# Eighteen loops and a sheet edge: tuning a nanobody against a DUF3887 domainThat title is wrong: it makes no sense and gives away the count. Please discard it and use the document below.

# Fitting a nanobody to a DUF3887 domain, one swap at a time

The target is a DUF3887 domain-containing protein from the bacterium Flavobacterium kingsejongi. The binder is a nanobody of 124 residues, changed a little at a time. Structures and outcomes here are all computed; no verdict on binding rests on an experiment.

Target sequence: MLTINHLLEMKKLFILSFVLLSTLCYSQAEETGKAFITTLFGKKDMAKSITYLDATISSELTKENLGEIIQQIEGQLGKFKSIISVKKEGSVFYYYSDFEKAKIDIQLSFTEANKINGFYFVPHEEK

Starting nanobody: QVQLVESGGGLVQAGDSLTLSCAASGRTSGILAMGWFRQHPGKEREFVASISWSSGSTYYADSVKGRFTISRDDVKNMVYLQMNSLKPEDTAVYYCAAPSFLASPELWPILGYWGQGTQVTVSS

Modelled complex:
Amino acid sequence: MLTINHLLEMKKLFILSFVLLSTLCYSQAEETGKAFITTLFGKKDMAKSITYLDATISSELTKENLGEIIQQIEGQLGKFKSIISVKKEGSVFYYYSDFEKAKIDIQLSFTEANKINGFYFVPHEEK
Amino acid sequence: QVQLVESGGGLVQAGDSLTLSCAASGRTSGILAMGWFRQHPGKEREFVASISWSSGSTYYADSVKGRFTISRDDVKNMVYLQMNSLKPEDTAVYYCAAPSFLASPELWPILGYWGQGTQVTVSS
């Protein structure tokens, strides 16, 4: 027989579970973005890099043209060194990244399935 | 590699119109955006206008809104800047630019391909 106290405890459990699931989803997206950036710019593994992308952008970023894009970016920024820090703003993650010739943000956004559906370079802004 | 070549600059009177063209060649299938910057004498390059290839969305600096229009021709890989109601302060070298990957205009100086520039001079 359910009482008011049992109903409140069940609601608390649902709320806690939702918060935990939401936190795990954000942490999973952040780690996916780190893995993508290091695979793409660090290891230069184009075949693996493509696997992180959602179909909406992987149709434009093939293995062949992604390699050529990275070569062009390295010519302009130098080699990738590291991710300095990561900041989340809303549904978007900003990876403050250190290249030989510049420090910039790599902006990534994700589908609910943790696939990258947005990939963009922006200036780093202190916040 | 992408090569950009501007044309259409010249000497005009205040109030005149002028159309700049930019031809893109080389690896143009990967072009994601193109735009125009200008450099006034003794100043750094400043953003003028850009167009996204996928969406066709256009962006303008406040100083040119309502007077300048950017457009594109996907088949010819051309970008145009229609400049109306020209003022002496529009006098500059105009550069066509394209980013090597999607980037905000502030990063195009370090992540972009650039043309050689075309001079626009507006006399009063």

Residues are numbered sequentially along each chain, not by an antibody scheme. In the starting model, the binder's long CDR3 loop does most of the work. It lies between a target helix, around Gln72 to Leu77, and a target strand running from Phe119 to Val122. The binder's Phe101 packs among the target's Ile69, Ile73, Phe119 and Phe121, while its Leu107 and Leu111 cover more greasy surface. Backbone hydrogen bonds tie the loop to the target's Tyr120 and Phe121. Off to one side, Arg27 in CDR1 forms a salt bridge with the target's Glu68.

Each variant below is compared with the parent sequence, meaning the best design so far. To test yourself, pause after the swaps are named and guess.

1. The first variant is G30S, in the binder's CDR1. For this variant, the interface with the target is predicted to bind worse, so the parent sequence stays. Gly30 has no steady contact with the target, whereas Ser30 gains a hydrogen bond to the target's Gln72. The contacts don't explain the loss; an added hydrogen bond is evidently no guarantee of a gain.

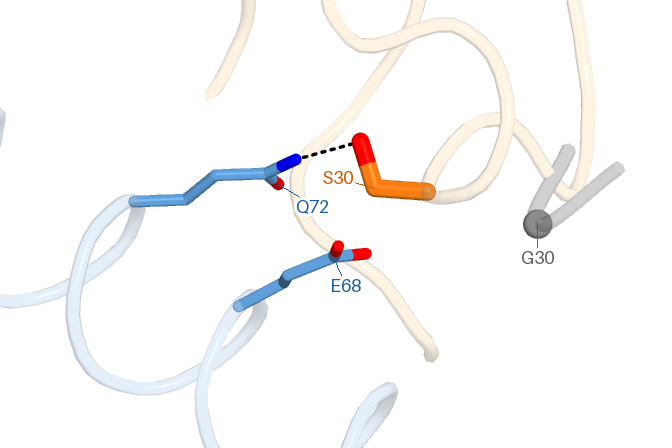
G30S close-up: the old side chain is gray, the new one orange, and the target's Glu68 and Gln72 blue. The close-ups each come from a single predicted structure, whose polar contacts are dashed; some don't hold up in repeat predictions, and the text doesn't count them.

2. Next is S100P, near the start of the contacting stretch of CDR3. Model output for S100P: impaired binding to the target. The parent sequence is kept. Ser100 hydrogen-bonds to the target's Gln76, but the model cannot place Pro100 reliably. Proline's side chain has no polar group to offer a glutamine, which may be part of the problem.

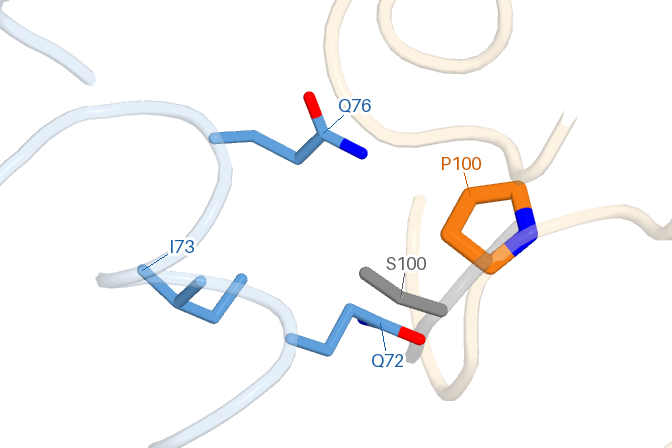
S100P close-up, with the target's Gln72, Ile73 and Gln76.

3. This variant pairs S104I with I110P, both in CDR3. It looks like a much worse binder than the parent sequence, by prediction, and is set aside. Ser104 makes backbone hydrogen bonds to the target's Tyr120 and Phe121, and Ile110 only grazes Gln76, Leu77 and Ala102. Neither new residue has a trustworthy position. Bulk at 104 or a rigid proline at 110 could be to blame, and the pair cannot say which.

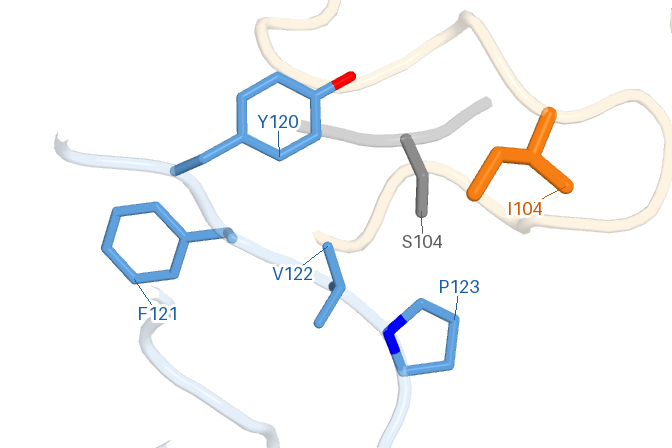
S104I from the double variant, laid onto the parent's pose, with the target's Tyr120, Phe121, Val122 and Pro123.

4. E106I replaces a charged CDR3 residue with a greasy one. The complex formed by the target and the binder bearing E106I is likely much looser than with the parent sequence, which remains in place. Glu106 packs against the target's Pro123; where Ile106 would go is unclear. Isoleucine should suit a proline neighbor on greasiness alone, so the contacts leave this large loss unexplained.

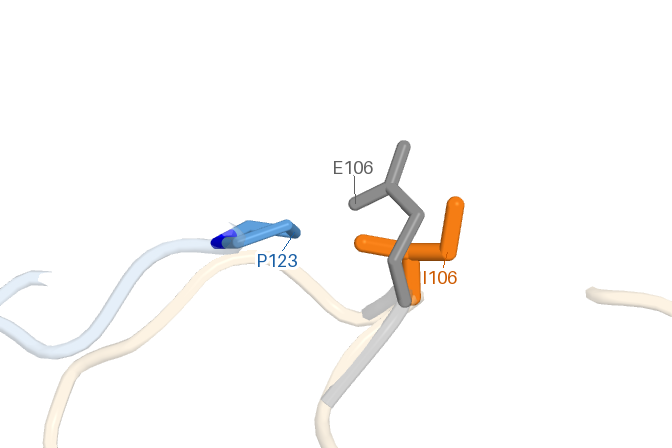
E106I laid onto the parent's pose, with the target's Pro123.

5. Here S104L and G112F arrive together, adding two large side chains to CDR3. For this variant, the interface with the target is predicted to bind much worse, and the parent sequence stands. The parent's Ser104 and Gly112 both use backbone hydrogen bonds, the first to the target's Tyr120 and Phe121, the second to Gln76. Neither replacement is placed with confidence. Added size may disturb these close approaches, though the swaps are not separated.

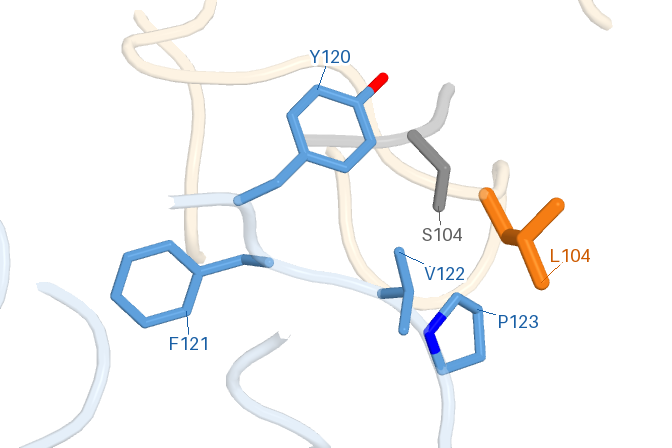
S104L from the double variant, laid onto the parent's pose, with the target's Tyr120, Phe121, Val122 and Pro123.

6. G112A makes a much smaller change at the same CDR3 position, adding a single methyl group. Model output for G112A: improved binding to the target. It becomes the new parent sequence. Gly112's backbone hydrogen bond to the target's Gln76 disappears, and Ala112 merely grazes that residue. The direct contacts therefore don't account for the gain; alanine's lower flexibility may help the loop hold its shape.

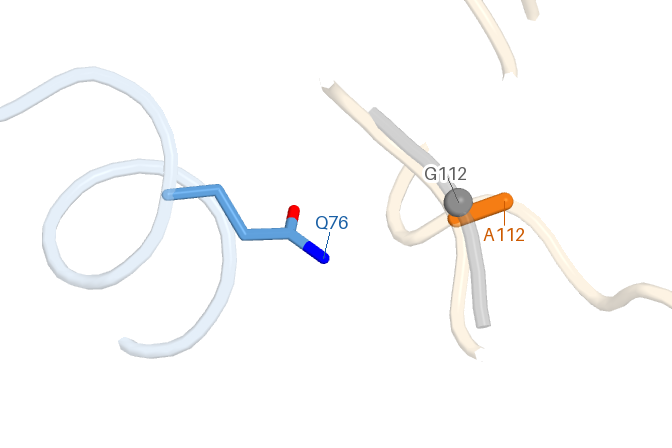
G112A close-up, with the target's Gln76.

7. The next variant combines L102D and S104A in CDR3. It looks like neither a better nor a worse binder than the parent sequence, as modelled, so nothing is carried forward. Asp102 keeps Leu102's packing on the target's Tyr120 and its backbone pairing with Phe121. Ala104 keeps its own backbone bond to Phe121, adds one to Tyr120, and packs on Val122. Preserved contacts fit the even result, but a gain from one swap could hide a cost from the other.

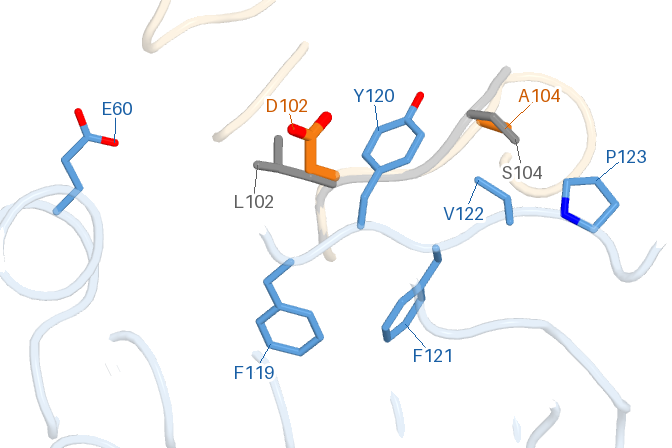
L102D and S104A close-up, with target residues including Tyr120, Phe121 and Val122.

8. F101L and S104I come as a pair, one trimming an aromatic ring and the other adding bulk. The complex formed by the target and this binder is likely much looser than with the parent sequence, which is retained. Phe101 fills a greasy patch made by the target's Leu61, Ile69, Ile73, Phe119 and Phe121. Neither new side chain can be placed reliably. Leucine is smaller and lacks the ring, so it may fill that patch poorly, but Ile104 could equally be responsible.

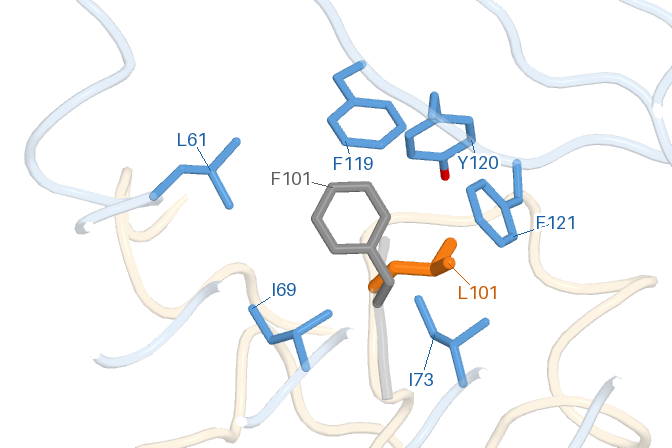
F101L from the double variant, laid onto the parent's pose, with target residues including Leu61, Ile69, Ile73 and Phe121.

9. This variant carries S29V in CDR1 and I110V in CDR3. For it, the interface with the target is predicted to bind much worse, and the parent sequence is unchanged. Val29 makes the same light contact with the target's Asn65 and Glu68 as Ser29 did. Ile110 packs on Leu77, while the shorter Val110 only skims it, and the binder's Leu107 loses its packing on Ile104. The lost greasy contact is a plausible cause, though not an isolated one.

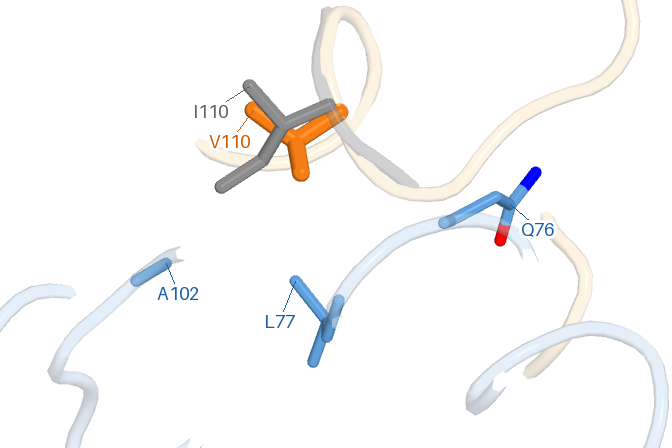
I110V from the double variant, with the target's Gln76, Leu77 and Ala102.

10. G30S returns, now alongside I110L. Model output for G30S with I110L: improved binding to the target. Both swaps enter the parent sequence. Ser30 gains a hydrogen bond to the target's Glu68, and Leu110 still packs on Leu77. Elsewhere, the binder's Leu32 now packs on Leu61, and Leu111 makes a backbone hydrogen bond to Gln76. These extra contacts fit the gain, but credit cannot be divided between the swaps.

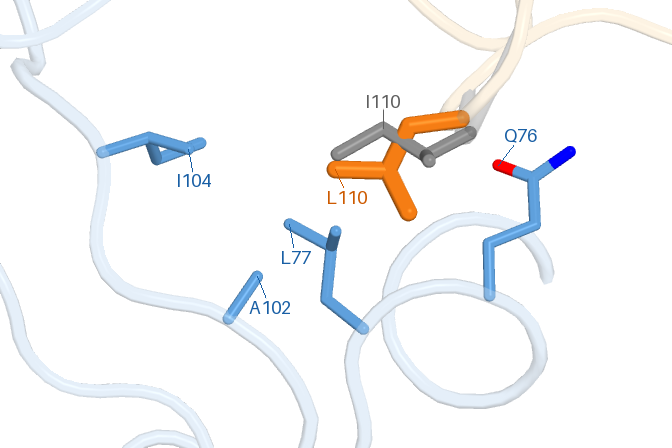
I110L from the double variant, with the target's Gln76, Leu77, Ala102 and Ile104.

11. L110T tests the newly changed CDR3 position by itself. It looks like a much worse binder than the parent sequence, by prediction, and is dropped. Leu110 packs on the target's Leu77; Thr110 has no dependable placement. Threonine is smaller and partly polar, so it is likely a poor substitute beside a greasy leucine.

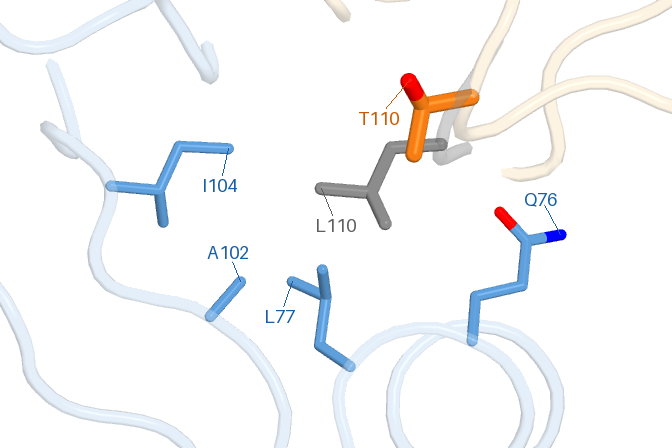
L110T close-up, with the target's Gln76, Leu77, Ala102 and Ile104.

12. R27Y in CDR1 joins A112Q in CDR3. The complex formed by the target and this binder is likely much looser than with the parent sequence, which holds its place. Tyr27 still packs on the target's Glu68, but without arginine's positive charge. Gln112 only grazes Gln72 and Gln76. The binder's Leu32 and Phe101 stop packing on Leu61, and Ser100 loses its hydrogen bond to Gln76. The missing charge may matter, but so may the larger residue at 112.

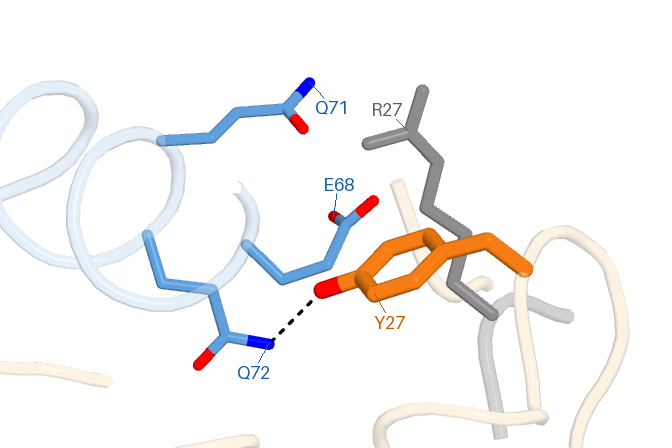
R27Y from the double variant, with the target's Glu68, Gln71 and Gln72.

13. S100F puts an aromatic ring where a small polar residue sits in CDR3. For S100F, the interface with the target is predicted to bind worse, and the parent sequence remains. Ser100's hydrogen bond to the target's Gln76 gives way to packing on Gln72 and Gln76. Hydrogen bonds from Ser30 to Glu68 and from Leu111's backbone to Gln76 vanish too. A greasy ring is probably a weak match for two polar glutamines.

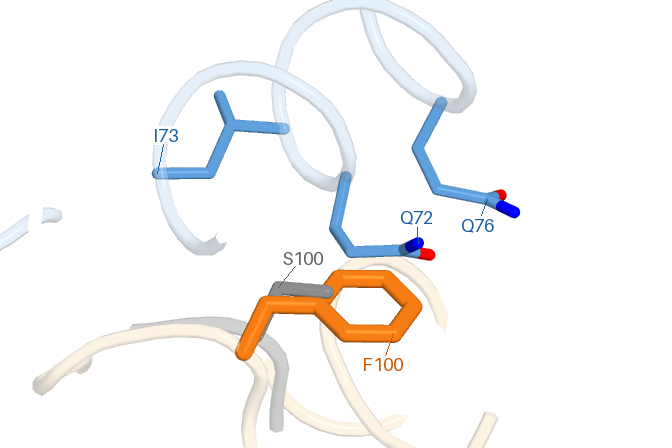
S100F close-up, with the target's Gln72, Ile73 and Gln76.

14. L32K and L110Q place polar side chains in CDR1 and CDR3. Model output for the pair: strongly impaired binding to the target. The parent sequence is kept. Leu32 packs on the target's Leu61 and Ile69, whereas Lys32 only brushes Glu60 and Asn65. Gln110 touches Leu77 lightly where Leu110 packed on it. Polar groups replacing greasy ones probably hurt, with each swap's share unknown.

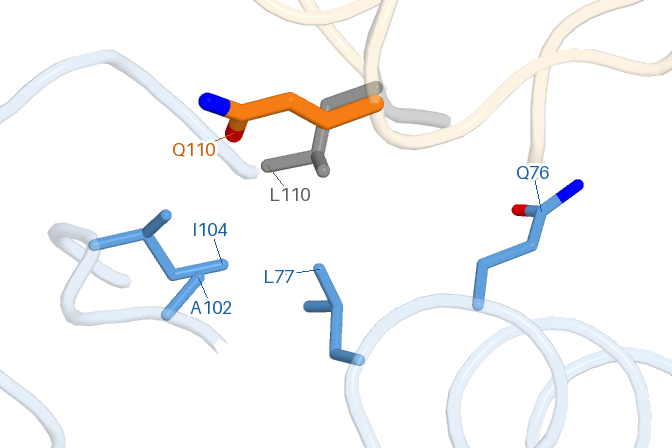
L110Q from the double variant, with the target's Gln76, Leu77, Ala102 and Ile104.

15. A103G and L110I are subtle on paper: one methyl group removed, one greasy side chain reshaped. The variant looks like a much worse binder than the parent sequence, as modelled, and goes no further. Ala103 packs on the target's Phe121 and Leu110 on Leu77, but neither replacement is confidently positioned. Glycine's extra flexibility may loosen the loop; the effect of isoleucine alone stays open.

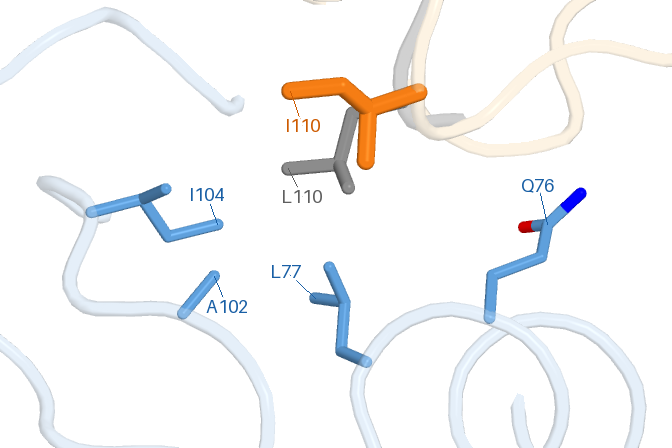
L110I from the double variant, laid onto the parent's pose, with the target's Gln76, Leu77, Ala102 and Ile104.

16. S52R, in CDR2, is combined with S104A, in CDR3. The complex formed by the target and this binder is likely tighter than with the parent sequence, so both swaps are carried forward. Ser52 has no steady contact, while Arg52 forms a salt bridge with the target's Glu60 and a hydrogen bond to Tyr120. Ala104 keeps its backbone bond to Phe121 and packs on Val122. Opposite charges at 52 offer a natural reason, though Ala104 may contribute.

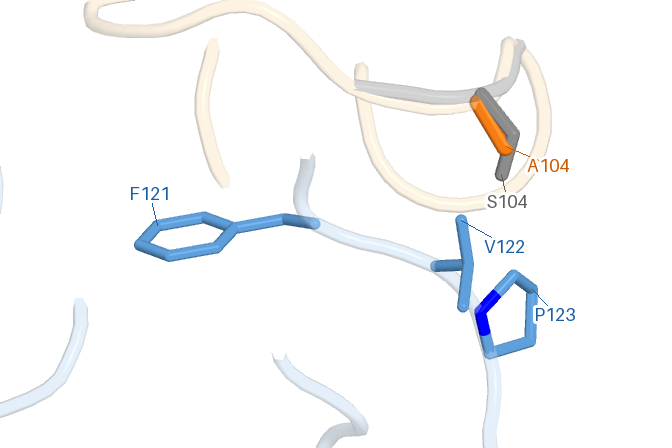
S104A from the double variant, with the target's Phe121, Val122 and Pro123.

17. S30T and L107T introduce threonine in CDR1 and CDR3. For this variant, the interface with the target is predicted to bind worse, and the parent sequence stays. Thr30 keeps the hydrogen bond to the target's Gln72 and adds packing on Glu68, Ile69 and Gln72. Thr107 gives up Leu107's packing on Phe121 for a side-chain hydrogen bond to that residue's backbone. The binder's Phe101 also loses its packing on Ile73. Reduced greasy contact may outweigh the additions, but the swaps remain entangled.

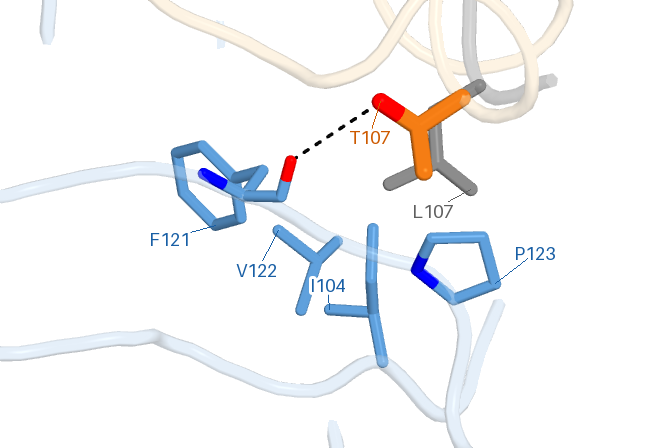
L107T from the double variant, with the target's Ile104, Phe121, Val122 and Pro123.

18. L110F and L111N alter two neighboring CDR3 leucines. Model output for the pair: strongly impaired binding to the target. Neither swap is adopted. Leu110 packs on the target's Leu77; Leu111 packs on Leu77 and Phe121 and makes a backbone hydrogen bond to Gln76. Both replacements lack a reliable placement. Polar asparagine is likely ill-suited to that greasy spot, though Phe110 may share the blame.

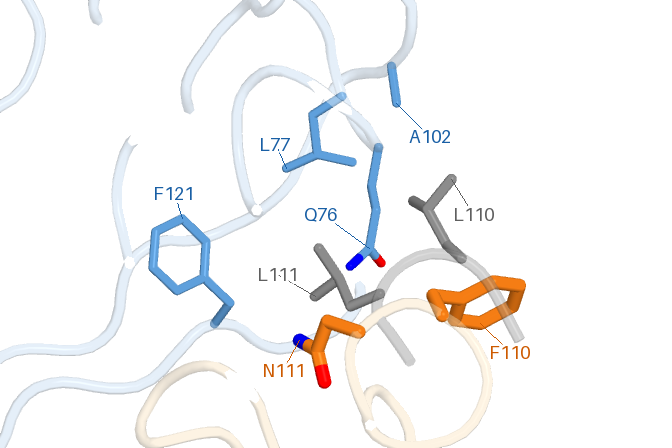
L110F and L111N close-up, with the target's Gln76, Leu77, Ala102 and Phe121.

The overall best is therefore the variant from paragraph 16, carrying G30S, S52R, S104A, I110L and G112A. It is predicted to bind far better than the starting nanobody, and its modelled interface is confident.

Final nanobody: QVQLVESGGGLVQAGDSLTLSCAASGRTSSILAMGWFRQHPGKEREFVASIRWSSGSTYYADSVKGRFTISRDDVKNMVYLQMNSLKPEDTAVYYCAAPSFLAAPELWPLLAYWGQGTQVTVSS

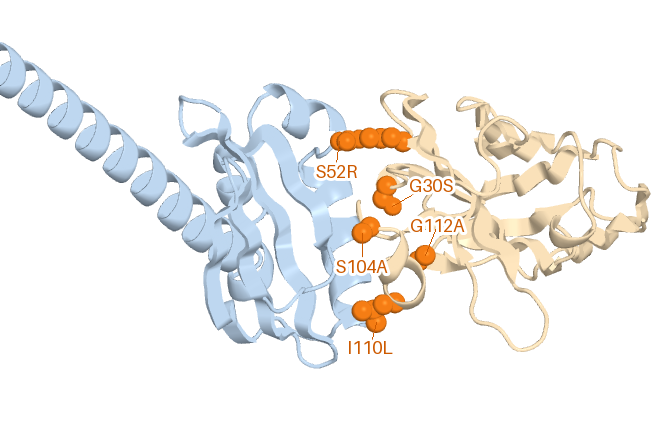
The whole final complex, with the target pale blue, the binder pale orange, and the side chains that differ from the start as orange spheres.

What does this target want from a binder? The predictions favor a greasy CDR3 core. Position 110 gives the clearest lesson: leucine packs on the target's Leu77, and threonine alone costs a great deal. Valine, isoleucine, glutamine, phenylalanine and proline also sit in losing variants, but always with a second swap. Phe101, Leu107 and Leu111 cover the rest of the greasy surface, and Leu32 adds to it from CDR1. Keeping them looks sensible, although each was changed only in company.

Small residues appear to suit the tight spots. At 112, alanine beats glycine on its own, while phenylalanine and glutamine appear only in losing pairs. At 104, alanine features in one even result and one gain, whereas isoleucine and leucine appear only in large losses, again always paired. At 100, serine is favored beside the target's glutamines, since proline and phenylalanine each lose alone. Glu106 is also best left as it is, for reasons the contacts don't reveal.

Around the edge, charge is worth matching. Arg52 reaching the target's Glu60 is the most readable addition, and Arg27 near Glu68 seems worth keeping, though neither was tested alone. Position 30 depends on its surroundings: serine loses by itself in the starting design, yet belongs to a later winning pair. What the predictions advise against is bulk at 104 or 112, polar swaps among the core leucines, and counting a new hydrogen bond as a gain in itself.